Mutating a helical minibinder against an HPF/RaiA family protein

The starting design is a minibinder of 67 residues in three helices, and the prediction finds no settled place for it on its target, an HPF/RaiA family ribosome-associated protein from an Omnitrophica bacterium. Every structure and outcome here comes from computation, and none from an assay.

Target sequence: MLNPLEVTFHDIHNHPKINEIIREKFEKVQTIAPDVTKVHVVIEKLSKHHQKANTACVRIDIKVPHLDDIFISEKCSEEEADLCKNVIKAFKRGKQLLREEIRRRRHRSRVPTSPEALLPDEKPEDTLVE

Starting binder sequence: PSEEEMERENEELAKAIIEFFEERGKRPKLRVFLEDLREAKSPEEKMEVLEMYMRVVEDYIKDEAAQ

Structure prediction before any mutation:
């Protein structure tokens, strides 16, 4: 049912190199989270009202069941090299966050986080230290 | 429009975007939105950020409708 990857270019030239990088990075996301349901990559120009050339954004939205959504936004220029650099940067950040969320999901099925959060009182069921 | 009027419109739109993400529990998007908005120094830069996040909202609505 599903190619979870969606790529959108909004008012920016669609460079084939960028799509190749996106697909490569998406495959790594899929390895980390095989249950990923959506990876939406949008590359867009920001200067609609002022006709500012050279202002662009790379944003990535990653959806995995039972995790908080992962959202990354990186500003850059419209230059191909800068777009590629920031796609790579955005995916690197996204993978970091994804690994952290997967670890949290596993730990939620066990004992609450301890070192900084446990237990001056026993009253709350959640056992978090204020 | 005047700078004051633009700031007012920006504040109203920002509030709507915040409420949209809060109602849906989208804290990562809200956090990044607020960071991007804070980095914008002028009313024009803020408006650009707001327009981008309106597209984020639109994408979300399309995804909900497809589910």
């Amino acid at each position: 049912m599903l190619n979870p990857l969606e790529v959108t270019f909004h008012d920016i030239h669609n460079h084939p190199k960028i799509n190749e990088i996106i697909r490569e990075k998406f495959e790594k996301v899929q390895t980390i989270a095989p249950d990923v349901t959506k990876v939406h990559v949008v590359i867009e120009k920001l200067s609609k009202h002022h006709q500012k050339a050279n202002t662009a954004c790379v944003r990535i939205d990653i959806k995995v069941p039972h995790l908080d959504d992962i959202f990354i936004s990186e500003k850059c220029s419209e230059e191909e090299a800068d777009l590629c650099k920031n796609v790579i940067k955005a995916f690197k950040r996204g993978k970091q966050l994804l690994r952290e969320e997967i670890r949290r999901r596993r730990h939620r099925s066990r004992v609450p986080t301890s070192p900084e959060a446990l237990l001056p009182d026993e009253k709350p069921e959640d056992t978090l230290v204020e | 429009p005047s700078e004051e009027e633009m700031e007012r419109e920006n504040e109203e739109l920002a509030k709507a975007i915040i409420e949209f993400f809060e109602e849906r529990g989208k804290r990562p998007k809200l956090r990044v939105f607020l960071e991007d908005l804070r980095e914008a120094k002028s009313p024009e830069e803020k408006m650009e950020v707001l327009e981008m996040y309106m597209r984020v909202v639109e994408d979300y609505i399309k995804d909900e409708a497809a589910q």

Each mutant is made from the best design so far, called the parent sequence, and is compared with it. Mutations are always in the binder, and target residues are identified as such.

The first mutant combines V32→W in helix 2 with M47→T and V56→R in helix 3, and predicted binding is reduced. Two small hydrophobic side chains become much larger, and a methionine becomes polar. Neither design docks reliably, so contacts cannot explain the loss. The parent sequence stays.

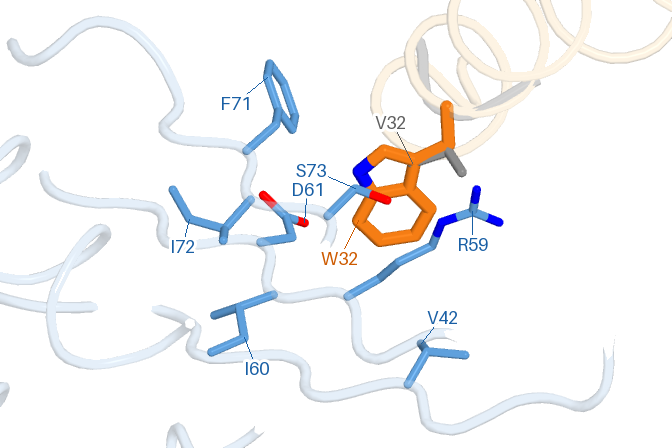
V32→W near target R59, D61 and F71, with the old binder laid onto the new pose; close-ups show the old side chain in gray, the new in orange and target residues in blue. The close-ups each come from a single predicted structure, whose polar contacts are dashed; the text counts only contacts that most of the models share.

M47→N with R55→Q also comes out behind in the prediction. Both put neutral amides on helix 3, one in place of a positive charge, but there is still no dependable interface to interpret.

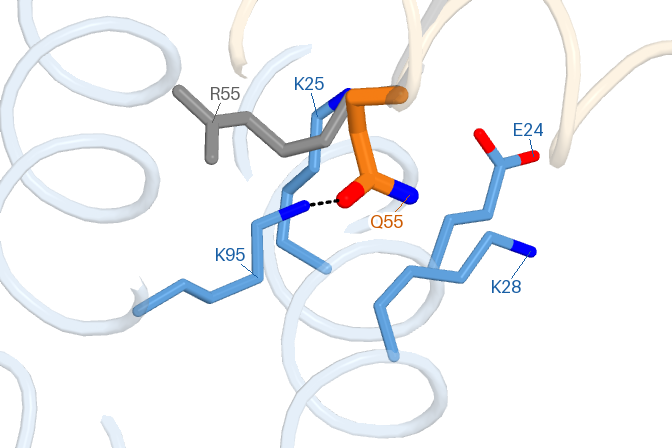
R55→Q near target E24, K25, K28 and K95, with the old binder laid onto the new pose.

K29→Q with D36→E, both in helix 2, gives a large predicted gain. The binder now takes a definite position. Its Q29 hydrogen bonds to target D69 and rests against target F71, while its E36 hydrogen bonds to target S73. The neutral amide may suit a site beside an aromatic ring, and glutamate reaches one carbon farther than aspartate, but their contributions cannot be separated. Both mutations enter the parent sequence.

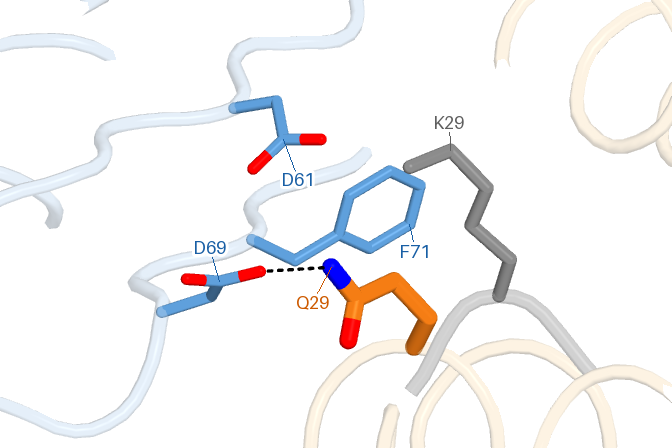
K29→Q with target D61, D69 and F71.

E35→H in helix 2 and E45→D in helix 3 together improve predicted binding. Position 35 has no lasting contact before or after. D45 forms a salt bridge that the longer glutamate did not, to K52 in a target loop, and binder E48 gains one to the same lysine. This pairing of charges plausibly helps, though H35 may contribute indirectly. Both are carried forward.

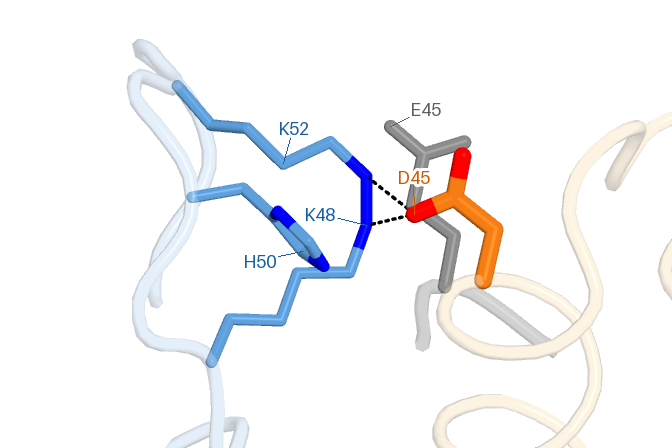
E45→D with target K48, H50 and K52.

With P28→M in helix 2 and S42→T in a loop, predicted binding is essentially unchanged. Position 28 trades contact with target D69 for target F71, binder M52 gains contact with target L46, and position 42 stays out of the interface. The new hydrophobic contacts bring no net benefit here, and the pair is not kept.

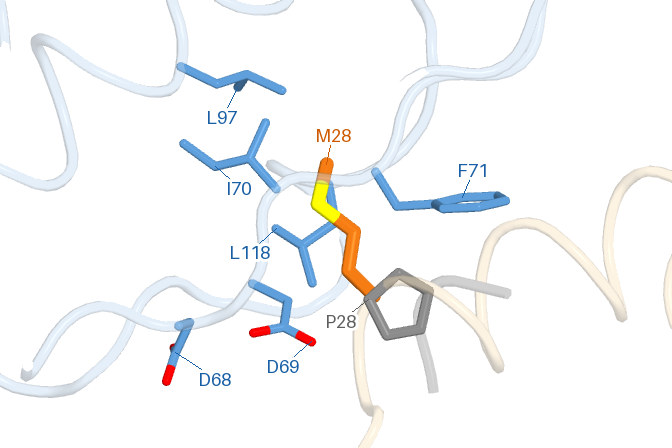
P28→M with target D69, F71 and L97.

K26→E in the loop before helix 2, with D63→Q in helix 3, produces a large predicted loss. In the parent sequence, K26 pairs with target D69 and D63 with target K38. Reversing one charge and neutralizing the other removes the basis for both salt bridges, which probably explains why the binder no longer settles. Any relief of the repulsion between K26 and target K63 fails to compensate.

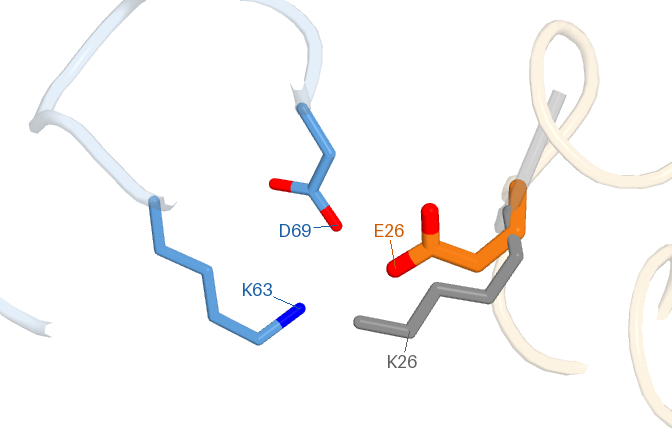
K26→E near target K63 and D69, overlaid on the parent's pose.

The mutant carrying Y53→A and Y60→M in helix 3 is predicted to bind far worse. Y53 lay against target F71 and Y60 hydrogen bonded to target D61, and neither replacement holds a contact. The binder shifts: its M52 meets target L46, its R55 hydrogen bonds to the backbone of target K45, and its E48 loses target K52. At least one of the tyrosines seems to help seat the helix.

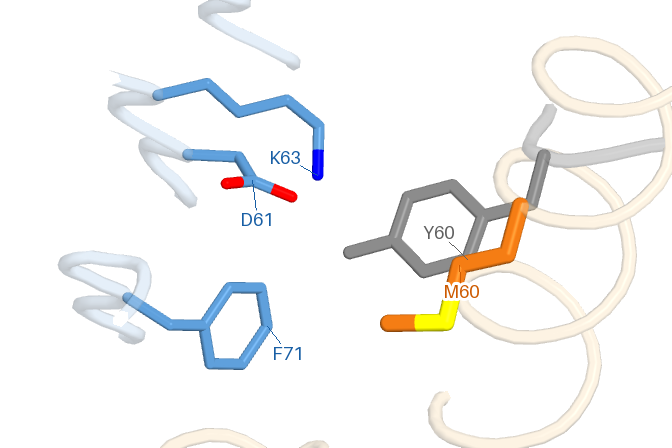
Y60→M with target D61, K63 and F71.

E48→Q with D63→E, both in helix 3, underperforms in silico. E63 keeps the salt bridge to target K38. Q48 still touches target L46 and adds a hydrogen bond to the backbone of target N54, and binder M52 also meets target L46. However, positions 48 and 45 both lose their salt bridges to target K52, which is the likeliest cost.

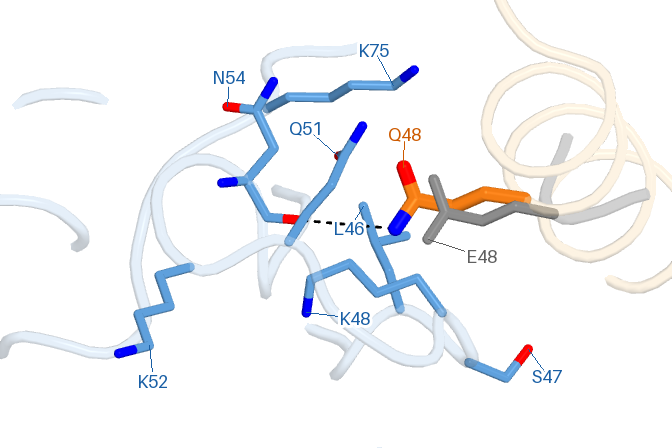
E48→Q with target L46, K52 and N54.

Pairing D63→E with Y60→L instead yields a predicted gain. L60 gives up the tyrosine's hydrogen bond and only grazes target D61 and K63. The longer E63 lies along target K38 and forms salt bridges with both target K38 and K63, apparently outweighing its closeness to the acidic target D61. Both mutations join the parent sequence. Y60 is evidently replaceable in this setting, which casts more suspicion on Y53→A in the earlier tyrosine mutant.

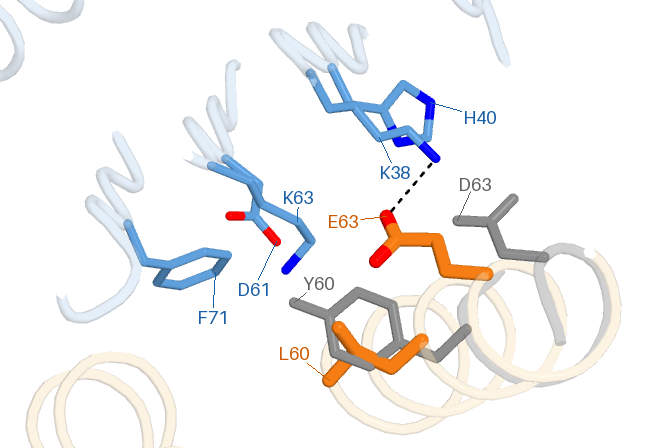
D63→E and Y60→L with target K38, D61 and K63.

H35→D, D45→E and Y53→M together sharply reduce predicted binding, and the docking becomes uncertain. Neither H35 nor D45 has a persistent contact in the model of this parent sequence, whereas Y53 leans on target F71. A flexible methionine may be a poor substitute for an aromatic ring there, although the other two mutations cannot be cleared.

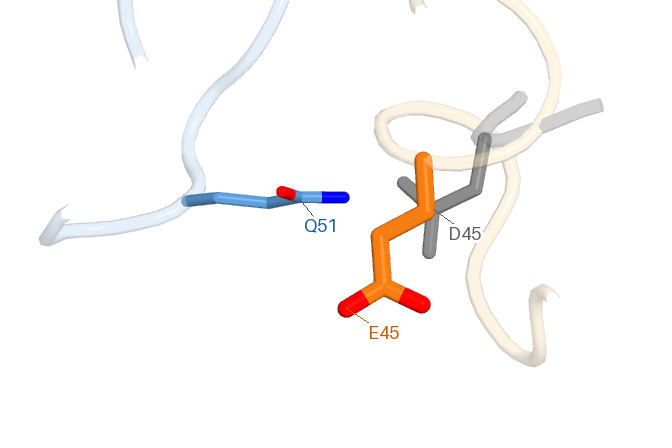
D45→E near target Q51, overlaid on the parent's pose.

A16→K and E22→R in helix 1, together with P28→M, come out ahead in the prediction. Where proline touched target D69, M28 reaches both F71 on a target strand and L97 on a target helix, a good match for a long nonpolar side chain. Positions 16 and 22 have no stable contacts, but their mutations make the binder less negative. Since P28→M brought no gain in its earlier setting, it cannot take sole credit. All three are kept.

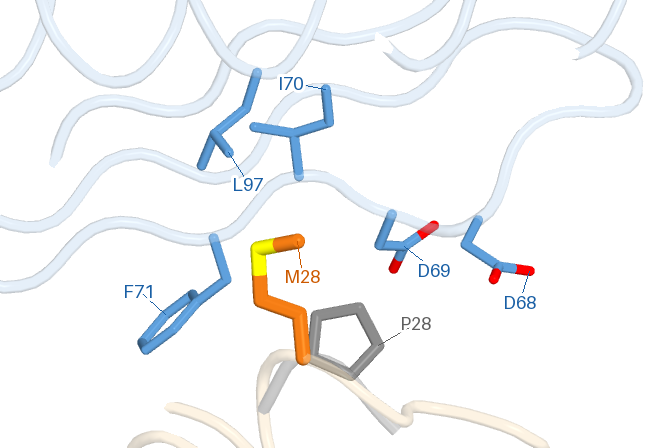
P28→M with target D69, I70, F71 and L97.

E48→A with V49→E, neighbors in helix 3, falls far behind in the prediction, leaving no reliable placement. Alanine removes most of a side chain that rested on target L46 and S47. V49 had no regular target partner, so a charge there may disturb the binder's own packing.

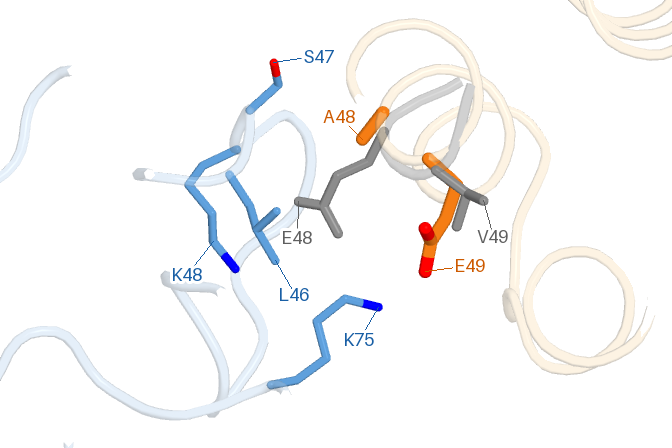
E48→A and V49→E near target L46, S47 and K75, overlaid on the parent's pose.

For M28→S with M47→R, the predicted loss is large, and the binder loses its defined position. Serine is too short and polar to replace M28 against target F71 and L97. M47 only brushed target H49, but arginine brings positive charge toward a loop that carries lysines. Either mutation could be responsible.

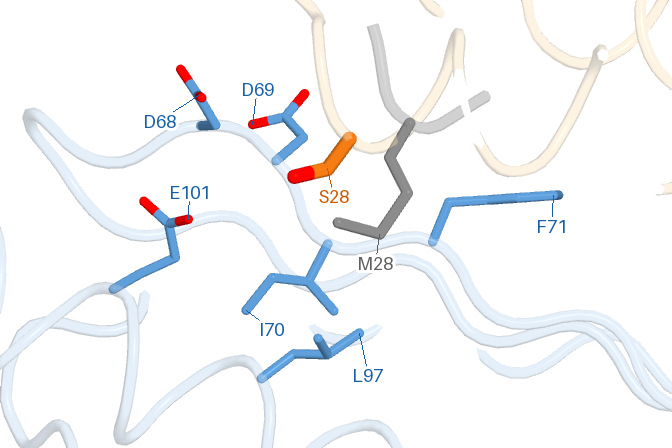
M28→S with target D69, F71 and L97.

S42→T with V49→E is predicted to bind much worse, again without a clear docking. Neither original residue steadily touches the target, so lost contacts do not explain it. S42→T appeared earlier in a neutral mutant, making V49→E the stronger suspect.

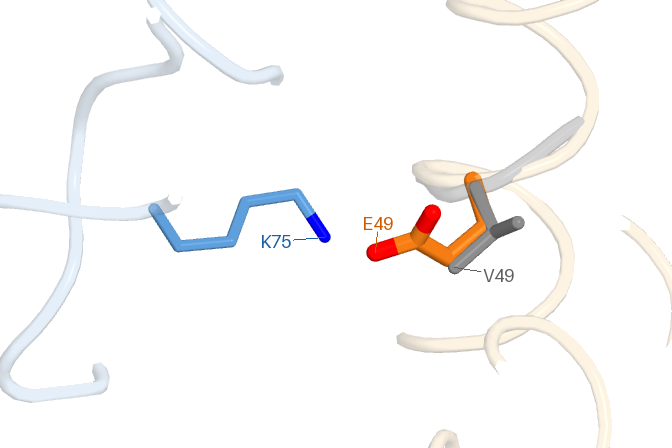
V49→E near target K75, overlaid on the parent's pose.

L13→I in helix 1 with E48→A reduces predicted binding. Position 13 remains outside the interface. A48 touches target H49 in place of target L46 and S47, binder D45 loses its salt bridge to target K52, and binder E63 no longer lies against target K63. Glutamate at 48 may help hold helix 3 against the target loop. The loss is milder than when E48→A came with V49→E.

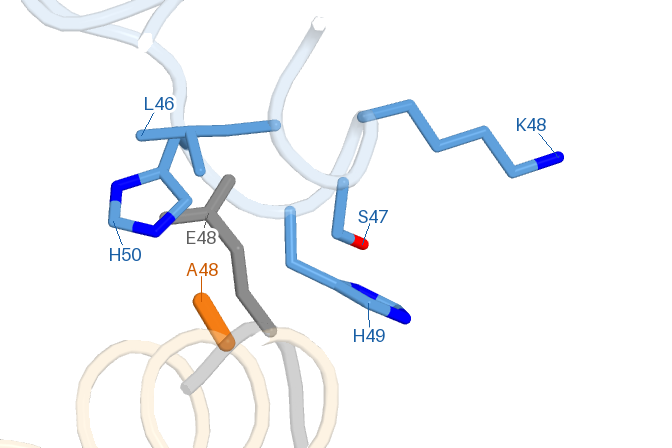
E48→A with target L46, S47 and H49.

L13→I with I61→L in helix 3 leaves predicted binding about the same, and the parent sequence stays. Both swaps preserve size and hydrophobicity at positions that do not engage the target. This suggests that E48→A drove the preceding loss.

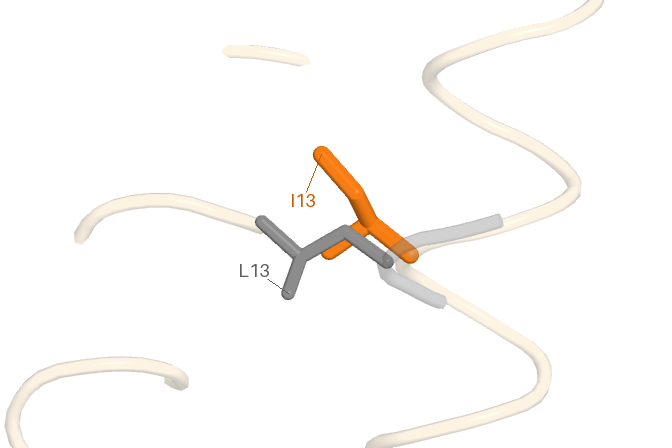
L13→I, with no target residue close enough to be drawn.

V49→E with E58→A, both in helix 3, underperforms badly in silico, and no definite pose emerges. Neither position had a consistent target contact. V49→E has now accompanied a large loss with three different partners, which strongly suggests that this site does not tolerate glutamate.

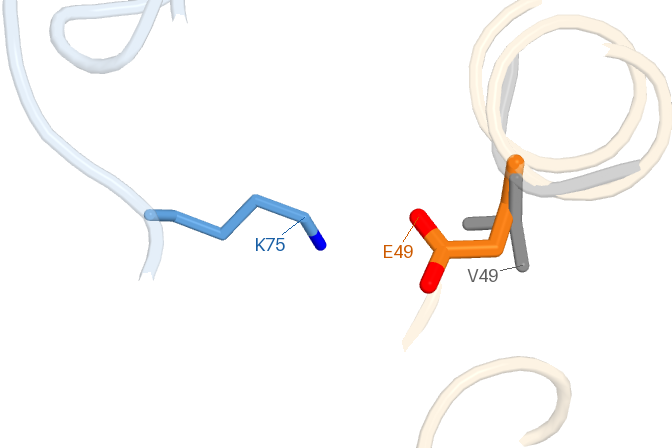
V49→E beside target K75, overlaid on the parent's pose.

E36→D with D45→Y brings a large predicted loss and unsettles the complex. E36 hydrogen bonded to target S73 and formed a salt bridge with target K75, while D45 paired with target K52. Aspartate may be too short to reach from position 36, and tyrosine has no charge to offer the lysine. Neither is kept.

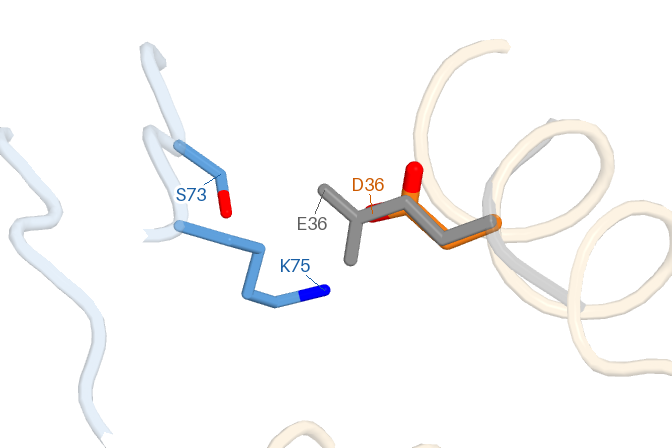
E36→D near target S73 and K75, overlaid on the parent's pose.

The best design overall is the parent sequence formed when A16→K, E22→R and P28→M were added to K29→Q, D36→E, E35→H, E45→D, Y60→L and D63→E. It is predicted to bind far better than the start, with a confidently modelled interface.

Final binder sequence: PSEEEMERENEELAKKIIEFFRERGKRMQLRVFLHELREAKSPEDKMEVLEMYMRVVEDLIKEEAAQ

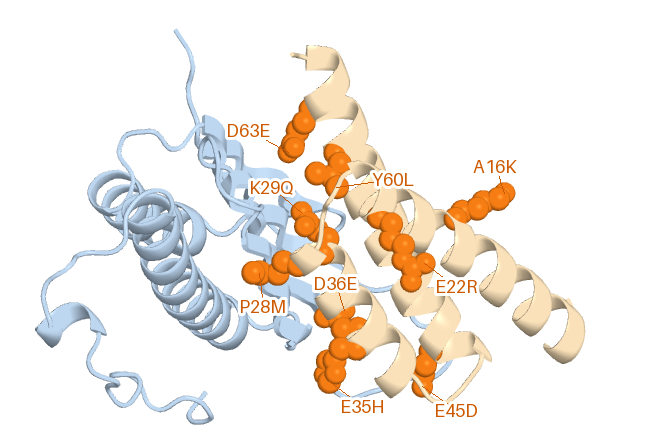
The final complex, with the target in pale blue, the binder in pale orange and side chains that differ from the start as orange spheres.

The predictions favor a binder that lays helices 2 and 3 over the target's strands and surrounds target F71. Binder M28, Q29, V32, Y53 and V56 all meet that ring. The preferred set includes a long hydrophobic side chain at 28 that also reaches target L97, an amide at 29 for target D69, and an aromatic ring at 53. Binder M52 extends the packing to target L46 and C57, and glutamate at 48 rests on target L46 and S47.

Around this center, the predictions favor complementary charges. Binder acids face target lysines, with E36 at target K75, D45 at target K52 and E63 between target K38 and K63, and their length appears to matter as well as their charge. Binder K26 and R27 pair with target D69 and D68, while binder R55 and D59 pair with target E44 and R59, though several of these roles rest on the modelled structure alone. The changes to avoid, each seen only in combination with others, are reversing the charge at 26, shortening 28 or 36, removing the acid at 45, 48 or 63, losing the ring at 53, and replacing the valine at 49 with glutamate.